# Designing a minibinder against a bacterial cytokinin phosphoribohydrolase

The site on bacterial cytokinin riboside 5'-monophosphate phosphoribohydrolase posed a problem of mixed chemistry. Loops rich in glycine and serine lay beside hydrophobic side chains and charges of both signs, and a binder had to compensate for any water it displaced from the polar groups.

Target sequence: MKITVFCGSSAGNNPVYVEAAKELGTVFAKQGIELVYGGGHVGLMGTIADAVLEAGGRVHGVIPEYLQSRELAHEGLTTLEVVPDMHARKARMAELADAFVALPGGVGTLEELFEVWTWGQLGHHAKPCALYNLNGFYDALLQFARHMLDEGFIKSAHLEMIQLADTPDTLLAALKNYQAPGEKWA

Starting 70-residue minibinder: GIHISFDDVDFSGMTDEQILAYVAKEAVRAIKENGASASEQSDVLRQVVEQLLRKGLHEVVELFLDFFDS

All structures and binding outcomes here were computed rather than measured. A script chose the mutations, and each design was built on the current lead and compared with it. Residues belong to the binder unless marked as the target's.

## Leu20 to Met, Ala38 to Leu

Leu20 to Met with Ala38 to Leu gave a predicted gain and became the current lead. In helix 1, Met20 kept leucine's contacts with target Tyr66 and Leu67. In helix 2, Ala38 had only grazed target Ala11, whereas Leu38 rested against target Ala11, Val18 and Gly43. That added packing probably helped, although neither mutation was tested alone.

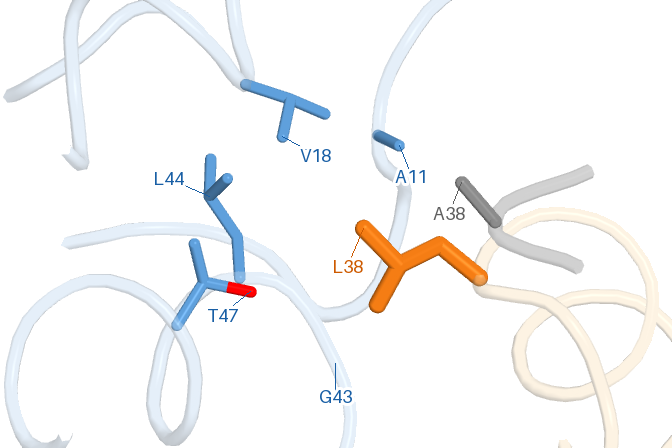
Ala38 (gray) to Leu (orange), with target Ala11, Val18 and Gly43 in blue. Each close-up shows one of several predicted models, with close polar atoms joined by dashes; only those that persist from model to model count as bonds in the text.

## Ala24 to Thr, Val28 to Trp, Lys32 to Glu, Asp66 to Leu

Combining Ala24 to Thr, Val28 to Trp, Lys32 to Glu and Asp66 to Leu lowered predicted affinity. The original residues had contacted target His41, Val42, Leu72, Met86 and Lys90, among others. The design could not be placed reliably, so the cause remained open.

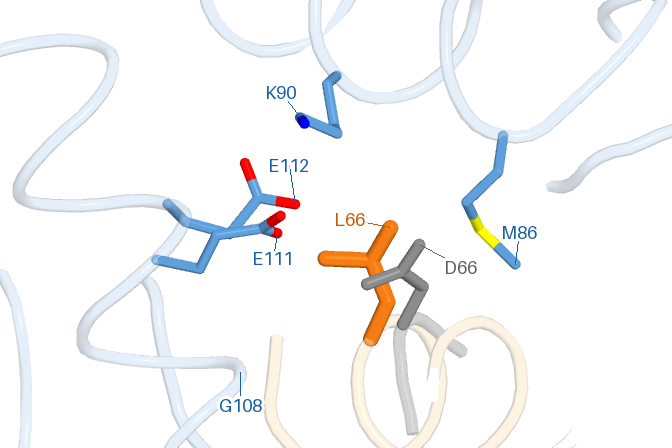
Asp66 to Leu, with target Met86, Lys90 and Glu111.

## Arg29 to Asn

Arg29 to Asn left computed binding about level. This helix 1 position gave up a salt bridge to target Glu71, suggesting that the ion pair contributed little.

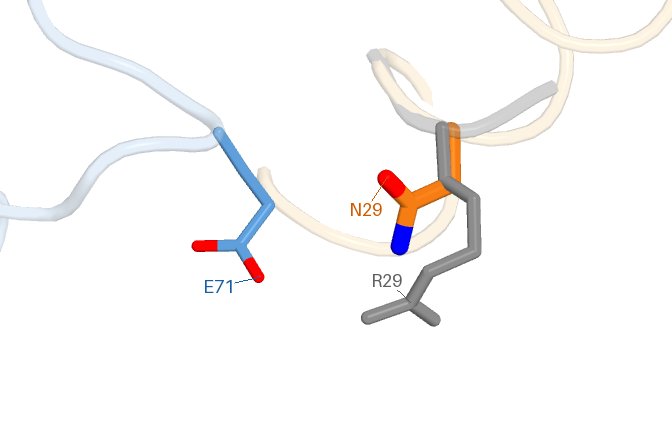
Arg29 to Asn, with target Glu71.

## Lys25 to Trp, Val28 to Phe, Gln41 to Arg, Asp69 to His

With Lys25 to Trp, Val28 to Phe, Gln41 to Arg and Asp69 to His, predicted affinity fell sharply. The replaced residues had packed against target Val42 and Leu72 or hydrogen-bonded to target Gly43 and Ser9. Added bulk may have crowded the interface, but no dependable structure emerged to show it.

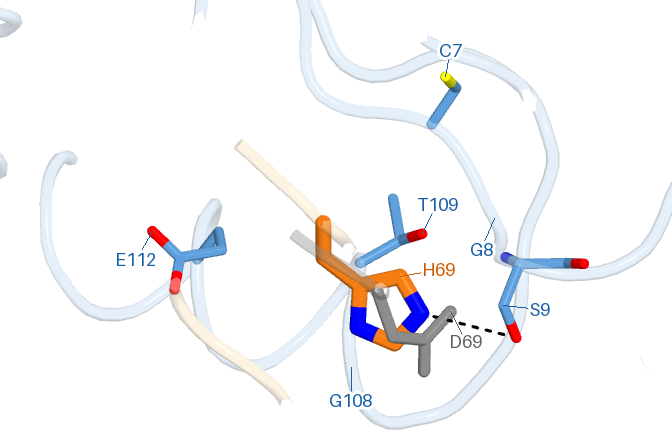
Asp69 to His, with target Cys7, Ser9 and Gly108.

## Lys25 to Gly, Lys32 to Phe, Leu38 to Pro, Ser42 to Gln

The design carrying Lys25 to Gly, Lys32 to Phe, Leu38 to Pro and Ser42 to Gln underperformed in silico. Phe32 reached target Val42, and Gln42 hydrogen-bonded to target Ser10 in place of Ser9. However, Gly25 scarcely met target Leu72, and Pro38 lost leucine's packing. Glycine and proline can also destabilize helices, which may have contributed.

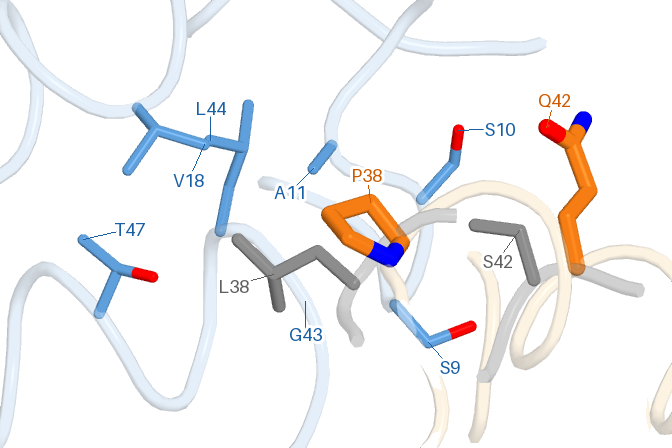
Leu38 to Pro and Ser42 to Gln, with target Ser10, Ala11 and Val18.

## Ser70 to Ile

Ser70 to Ile made little difference to predicted affinity. The terminal serine had formed a backbone hydrogen bond with target Cys7 and leaned on target Glu112, while isoleucine only brushed target Ser9 and Gly108. The terminus apparently added little in this arrangement.

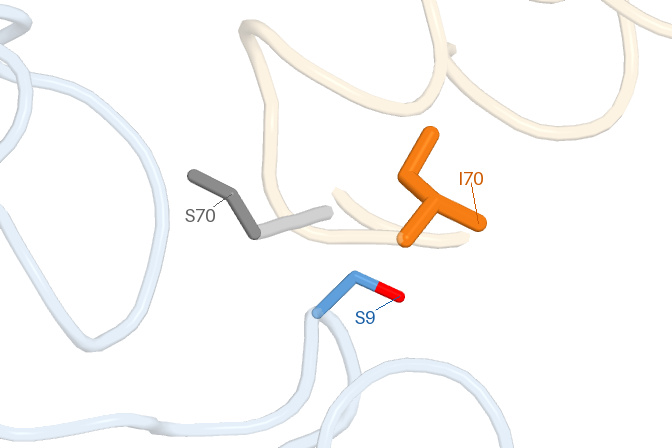
Ser70 to Ile near target Ser9, with the old binder overlaid on the new pose.

## Ala21 to Leu

After Ala21 to Leu, computed binding was essentially unchanged. Faint contacts from helix 1 to target Tyr66, Leu67 and Leu72 gave way to firmer packing on target Leu67, with no evident benefit.

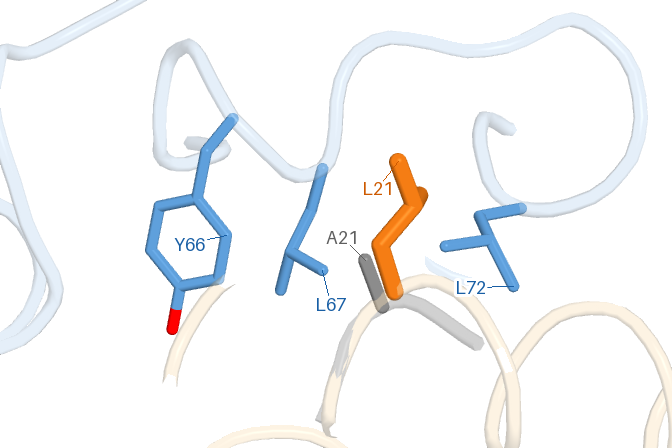
Ala21 to Leu, with target Tyr66, Leu67 and Leu72.

## Phe67 to Met, Asp69 to Gly

Phe67 to Met with Asp69 to Gly, both in helix 3, roughly matched the current lead in silico and was not kept. Met67 held target Leu67 but lost target Ile63, and Gly69 dropped aspartate's hydrogen bonds to target Ser9. Both mutations may have been neutral, or their effects may have cancelled.

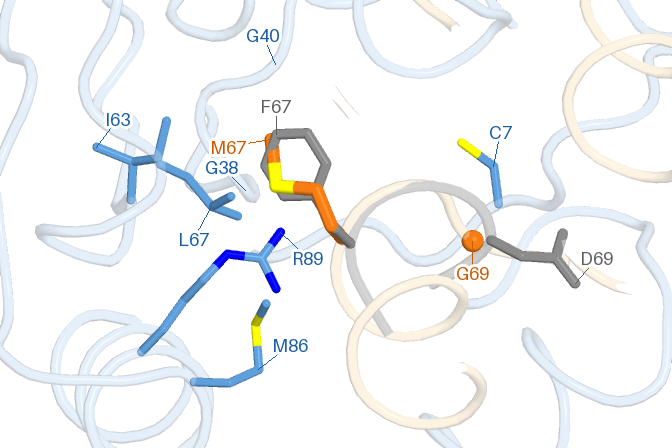
Phe67 to Met and Asp69 to Gly, with target Cys7, Ile63 and Leu67.

## Ala24 to Lys, Lys32 to Ala

Ala24 to Lys plus Lys32 to Ala made a far poorer predicted binder, with no trustworthy placement. Ala24 had sat against target Leu72, and Lys32 against target His41. A long, charged side chain plausibly fitted badly beside the leucine, but the shortened residue 32 could also have mattered.

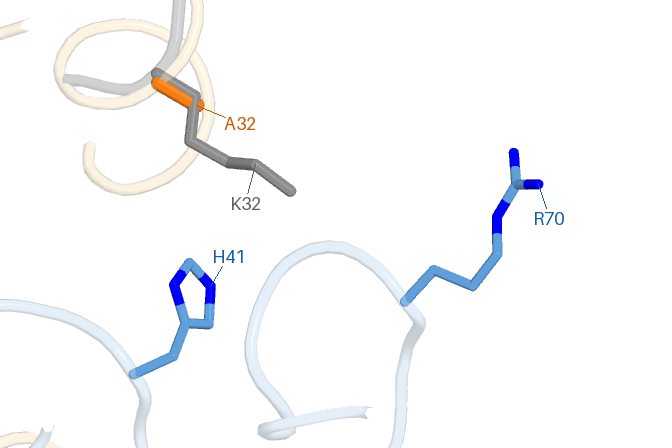
Lys32 to Ala near target His41 and Arg70, with the variant overlaid on the earlier pose.

## Asp69 to Ser

Asp69 to Ser produced a large predicted gain and became the current lead. Hydrogen bonds to target Ser9 were replaced by a backbone-to-backbone bond with target Cys7. Elsewhere, Leu38 reached target Leu44, and Ser42 bonded to the backbone of target Ala11. A small, neutral residue probably settled among these loops more easily than a carboxylate, which is costly to strip of water.

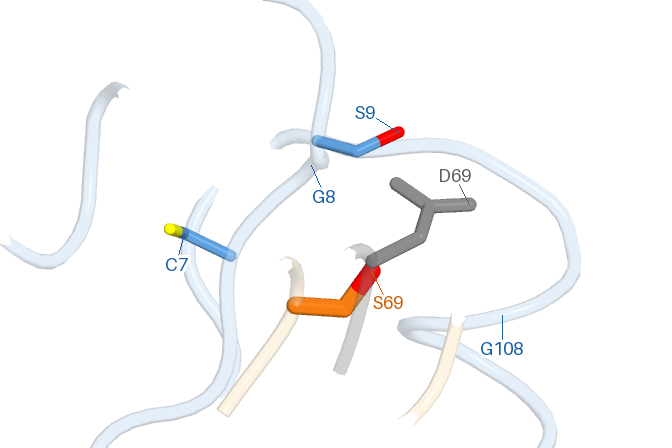
Asp69 to Ser, with target Cys7, Gly8, Ser9 and Gly108.

## Met20 to Trp

Met20 to Trp sent computed binding steeply down. Methionine, like leucine before it, had fitted against target Tyr66 and Leu67. The rigid indole was probably too large, though the modelled complex was too uncertain to confirm a clash.

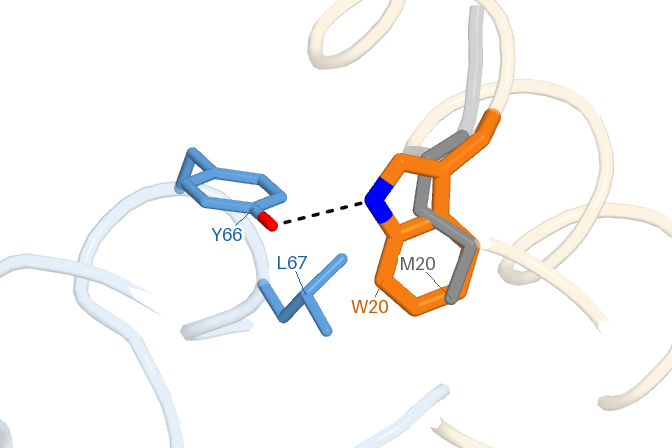
Met20 to Trp, with target Tyr66 and Leu67.

## Phe68 to Ala

Phe68 to Ala caused a large predicted loss. Packing against target Val42 disappeared, and neighbouring Phe67 lost contacts with target Gly40, Ile63 and Arg89. The ring seemed both to cover a hydrophobic surface and to position this end of helix 3.

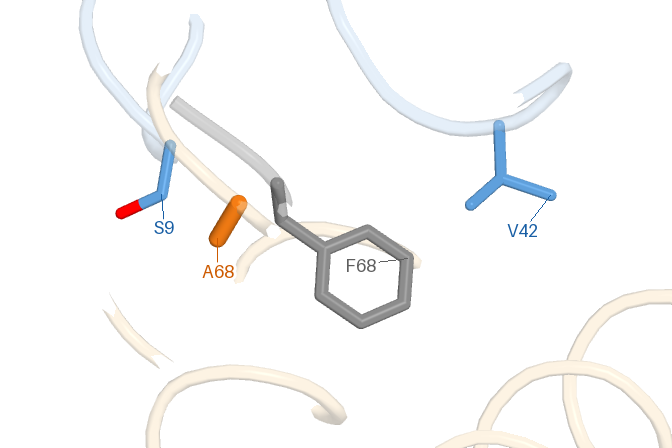
Phe68 to Ala, with target Ser9 and Val42.

## Ile2 to Leu, Glu26 to Arg, Asp66 to Leu, Ser69 to Asp

Together, Ile2 to Leu, Glu26 to Arg, Asp66 to Leu and Ser69 to Asp greatly underperformed in silico. Positions 2 and 26 made no lasting target contact, and Leu66 gave up the salt bridge to target Lys90. Asp69 traded the bond with target Cys7 for bonds to target Ser9, Val107 and Thr109. Despite those bonds, the earlier single mutation at 69 made aspartate the likeliest cause.

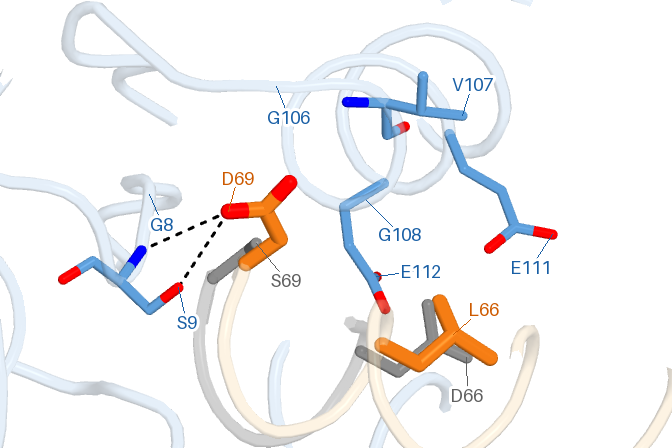
Ser69 to Asp and Asp66 to Leu, with target Ser9, Val107, Gly108 and Glu111.

## Ser70 to Met

Ser70 to Met yielded a poorer predicted binder. In the current lead, Ser70 touched target Phe6 and hydrogen-bonded to target Gly38 and Arg89, whereas methionine merely skimmed target Ser9 and Gly108. Isoleucine had been tolerated beside Asp69, so Ser70 may have become important only once Ser69 reseated the terminus.

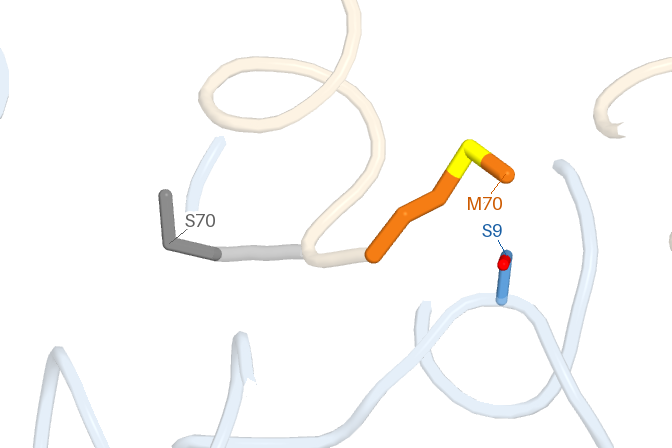
Ser70 to Met near target Ser9, with the old binder overlaid on the new pose.

## Ser5 to Asp, Leu38 to Ala

With Ser5 to Asp and Leu38 to Ala, computed binding went down. Position 5 had no stable contact either way. Ala38 lost target Gly43 and Leu44 and hardly reached target Ala11 and Val18, so reduced packing was the more likely explanation.

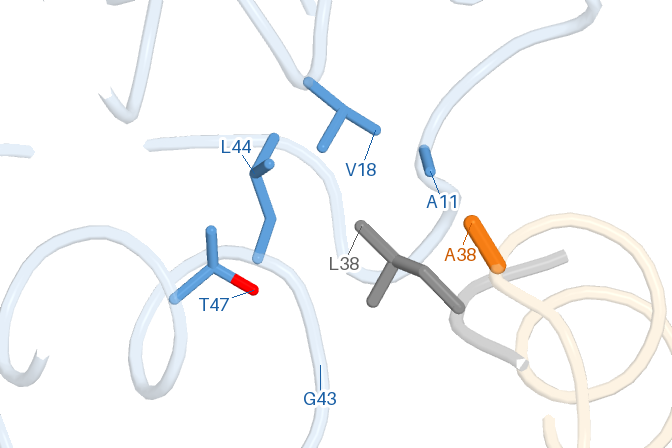
Leu38 to Ala, with target Ala11, Val18, Gly43 and Leu44.

## Glu26 to Arg, Leu53 to Ala, Leu65 to Val, Asp66 to Val

The design with Glu26 to Arg, Leu53 to Ala, Leu65 to Val and Asp66 to Val outperformed the current lead in silico and replaced it. Positions 26, 53 and 65 had little or no target contact. Val66 kept the packing on target Met86 and Lys90, losing the salt bridge and a backbone bond to target Arg89, but also removing a negative charge near target Glu111 and Glu112. Reduced repulsion may have helped. Leucine had removed the same charge in two poorer predicted binders, however, and no design isolated this position.

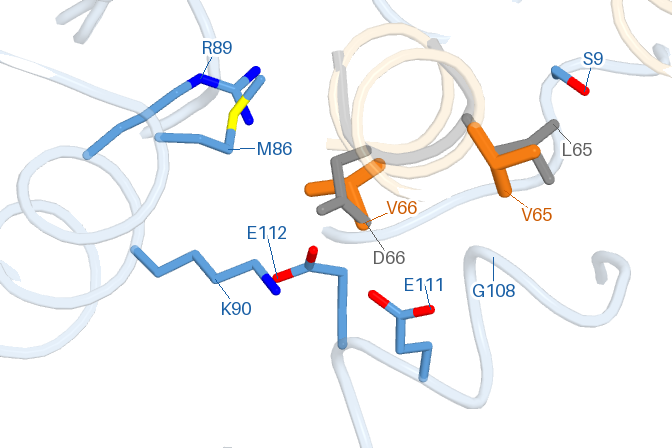
Asp66 to Val and Leu65 to Val, with target Met86, Lys90, Glu111 and Glu112.

## Glu17 to Trp

Glu17 to Trp reduced predicted affinity. Both side chains lay against target Tyr66 from helix 1, so the contacts did not explain the loss.

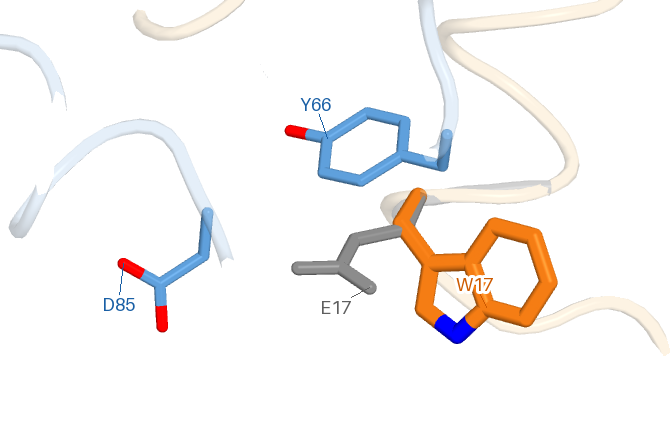
Glu17 to Trp, with target Tyr66 and Asp85.

## What the predictions favored

The best design, a far better predicted binder than the start, carried Leu20 to Met, Glu26 to Arg, Ala38 to Leu, Leu53 to Ala, Leu65 to Val, Asp66 to Val and Asp69 to Ser.

Final sequence: GIHISFDDVDFSGMTDEQIMAYVAKRAVRAIKENGASLSEQSDVLRQVVEQLARKGLHEVVELFVVFFSS

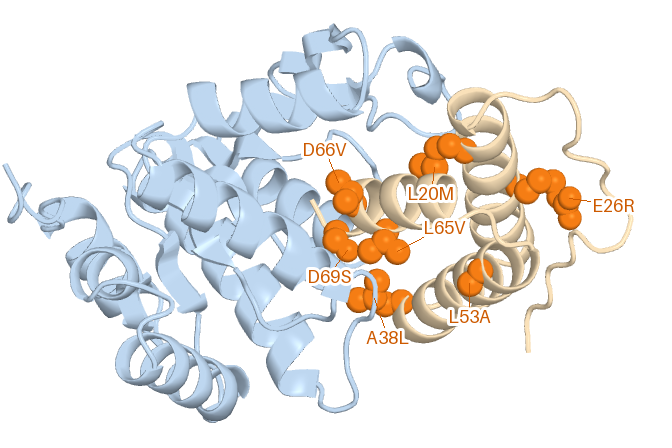
The final complex, with the target pale blue, the binder pale orange and the mutated side chains as orange spheres.

The clearest preferences lay at the binder's C-terminal end. The predictions favored a large hydrophobic ring at 68 against target Val42, followed by small, neutral serines at 69 and 70 that hydrogen-bonded to target Cys7, Gly38 and Arg89. Designs with combined mutations also supported leucine at 38 against target Ala11, Val18 and Leu44, a medium-sized hydrophobic residue at 20 against target Tyr66 and Leu67 and, more tentatively, valine at 66 near the target's glutamates.

The predictions disfavored aspartate at 69, methionine at 70, tryptophan at 17 or 20, and trimming 68 or, probably, 38. Larger residues at 24 and 28 appeared only in predicted losses, though always alongside other mutations.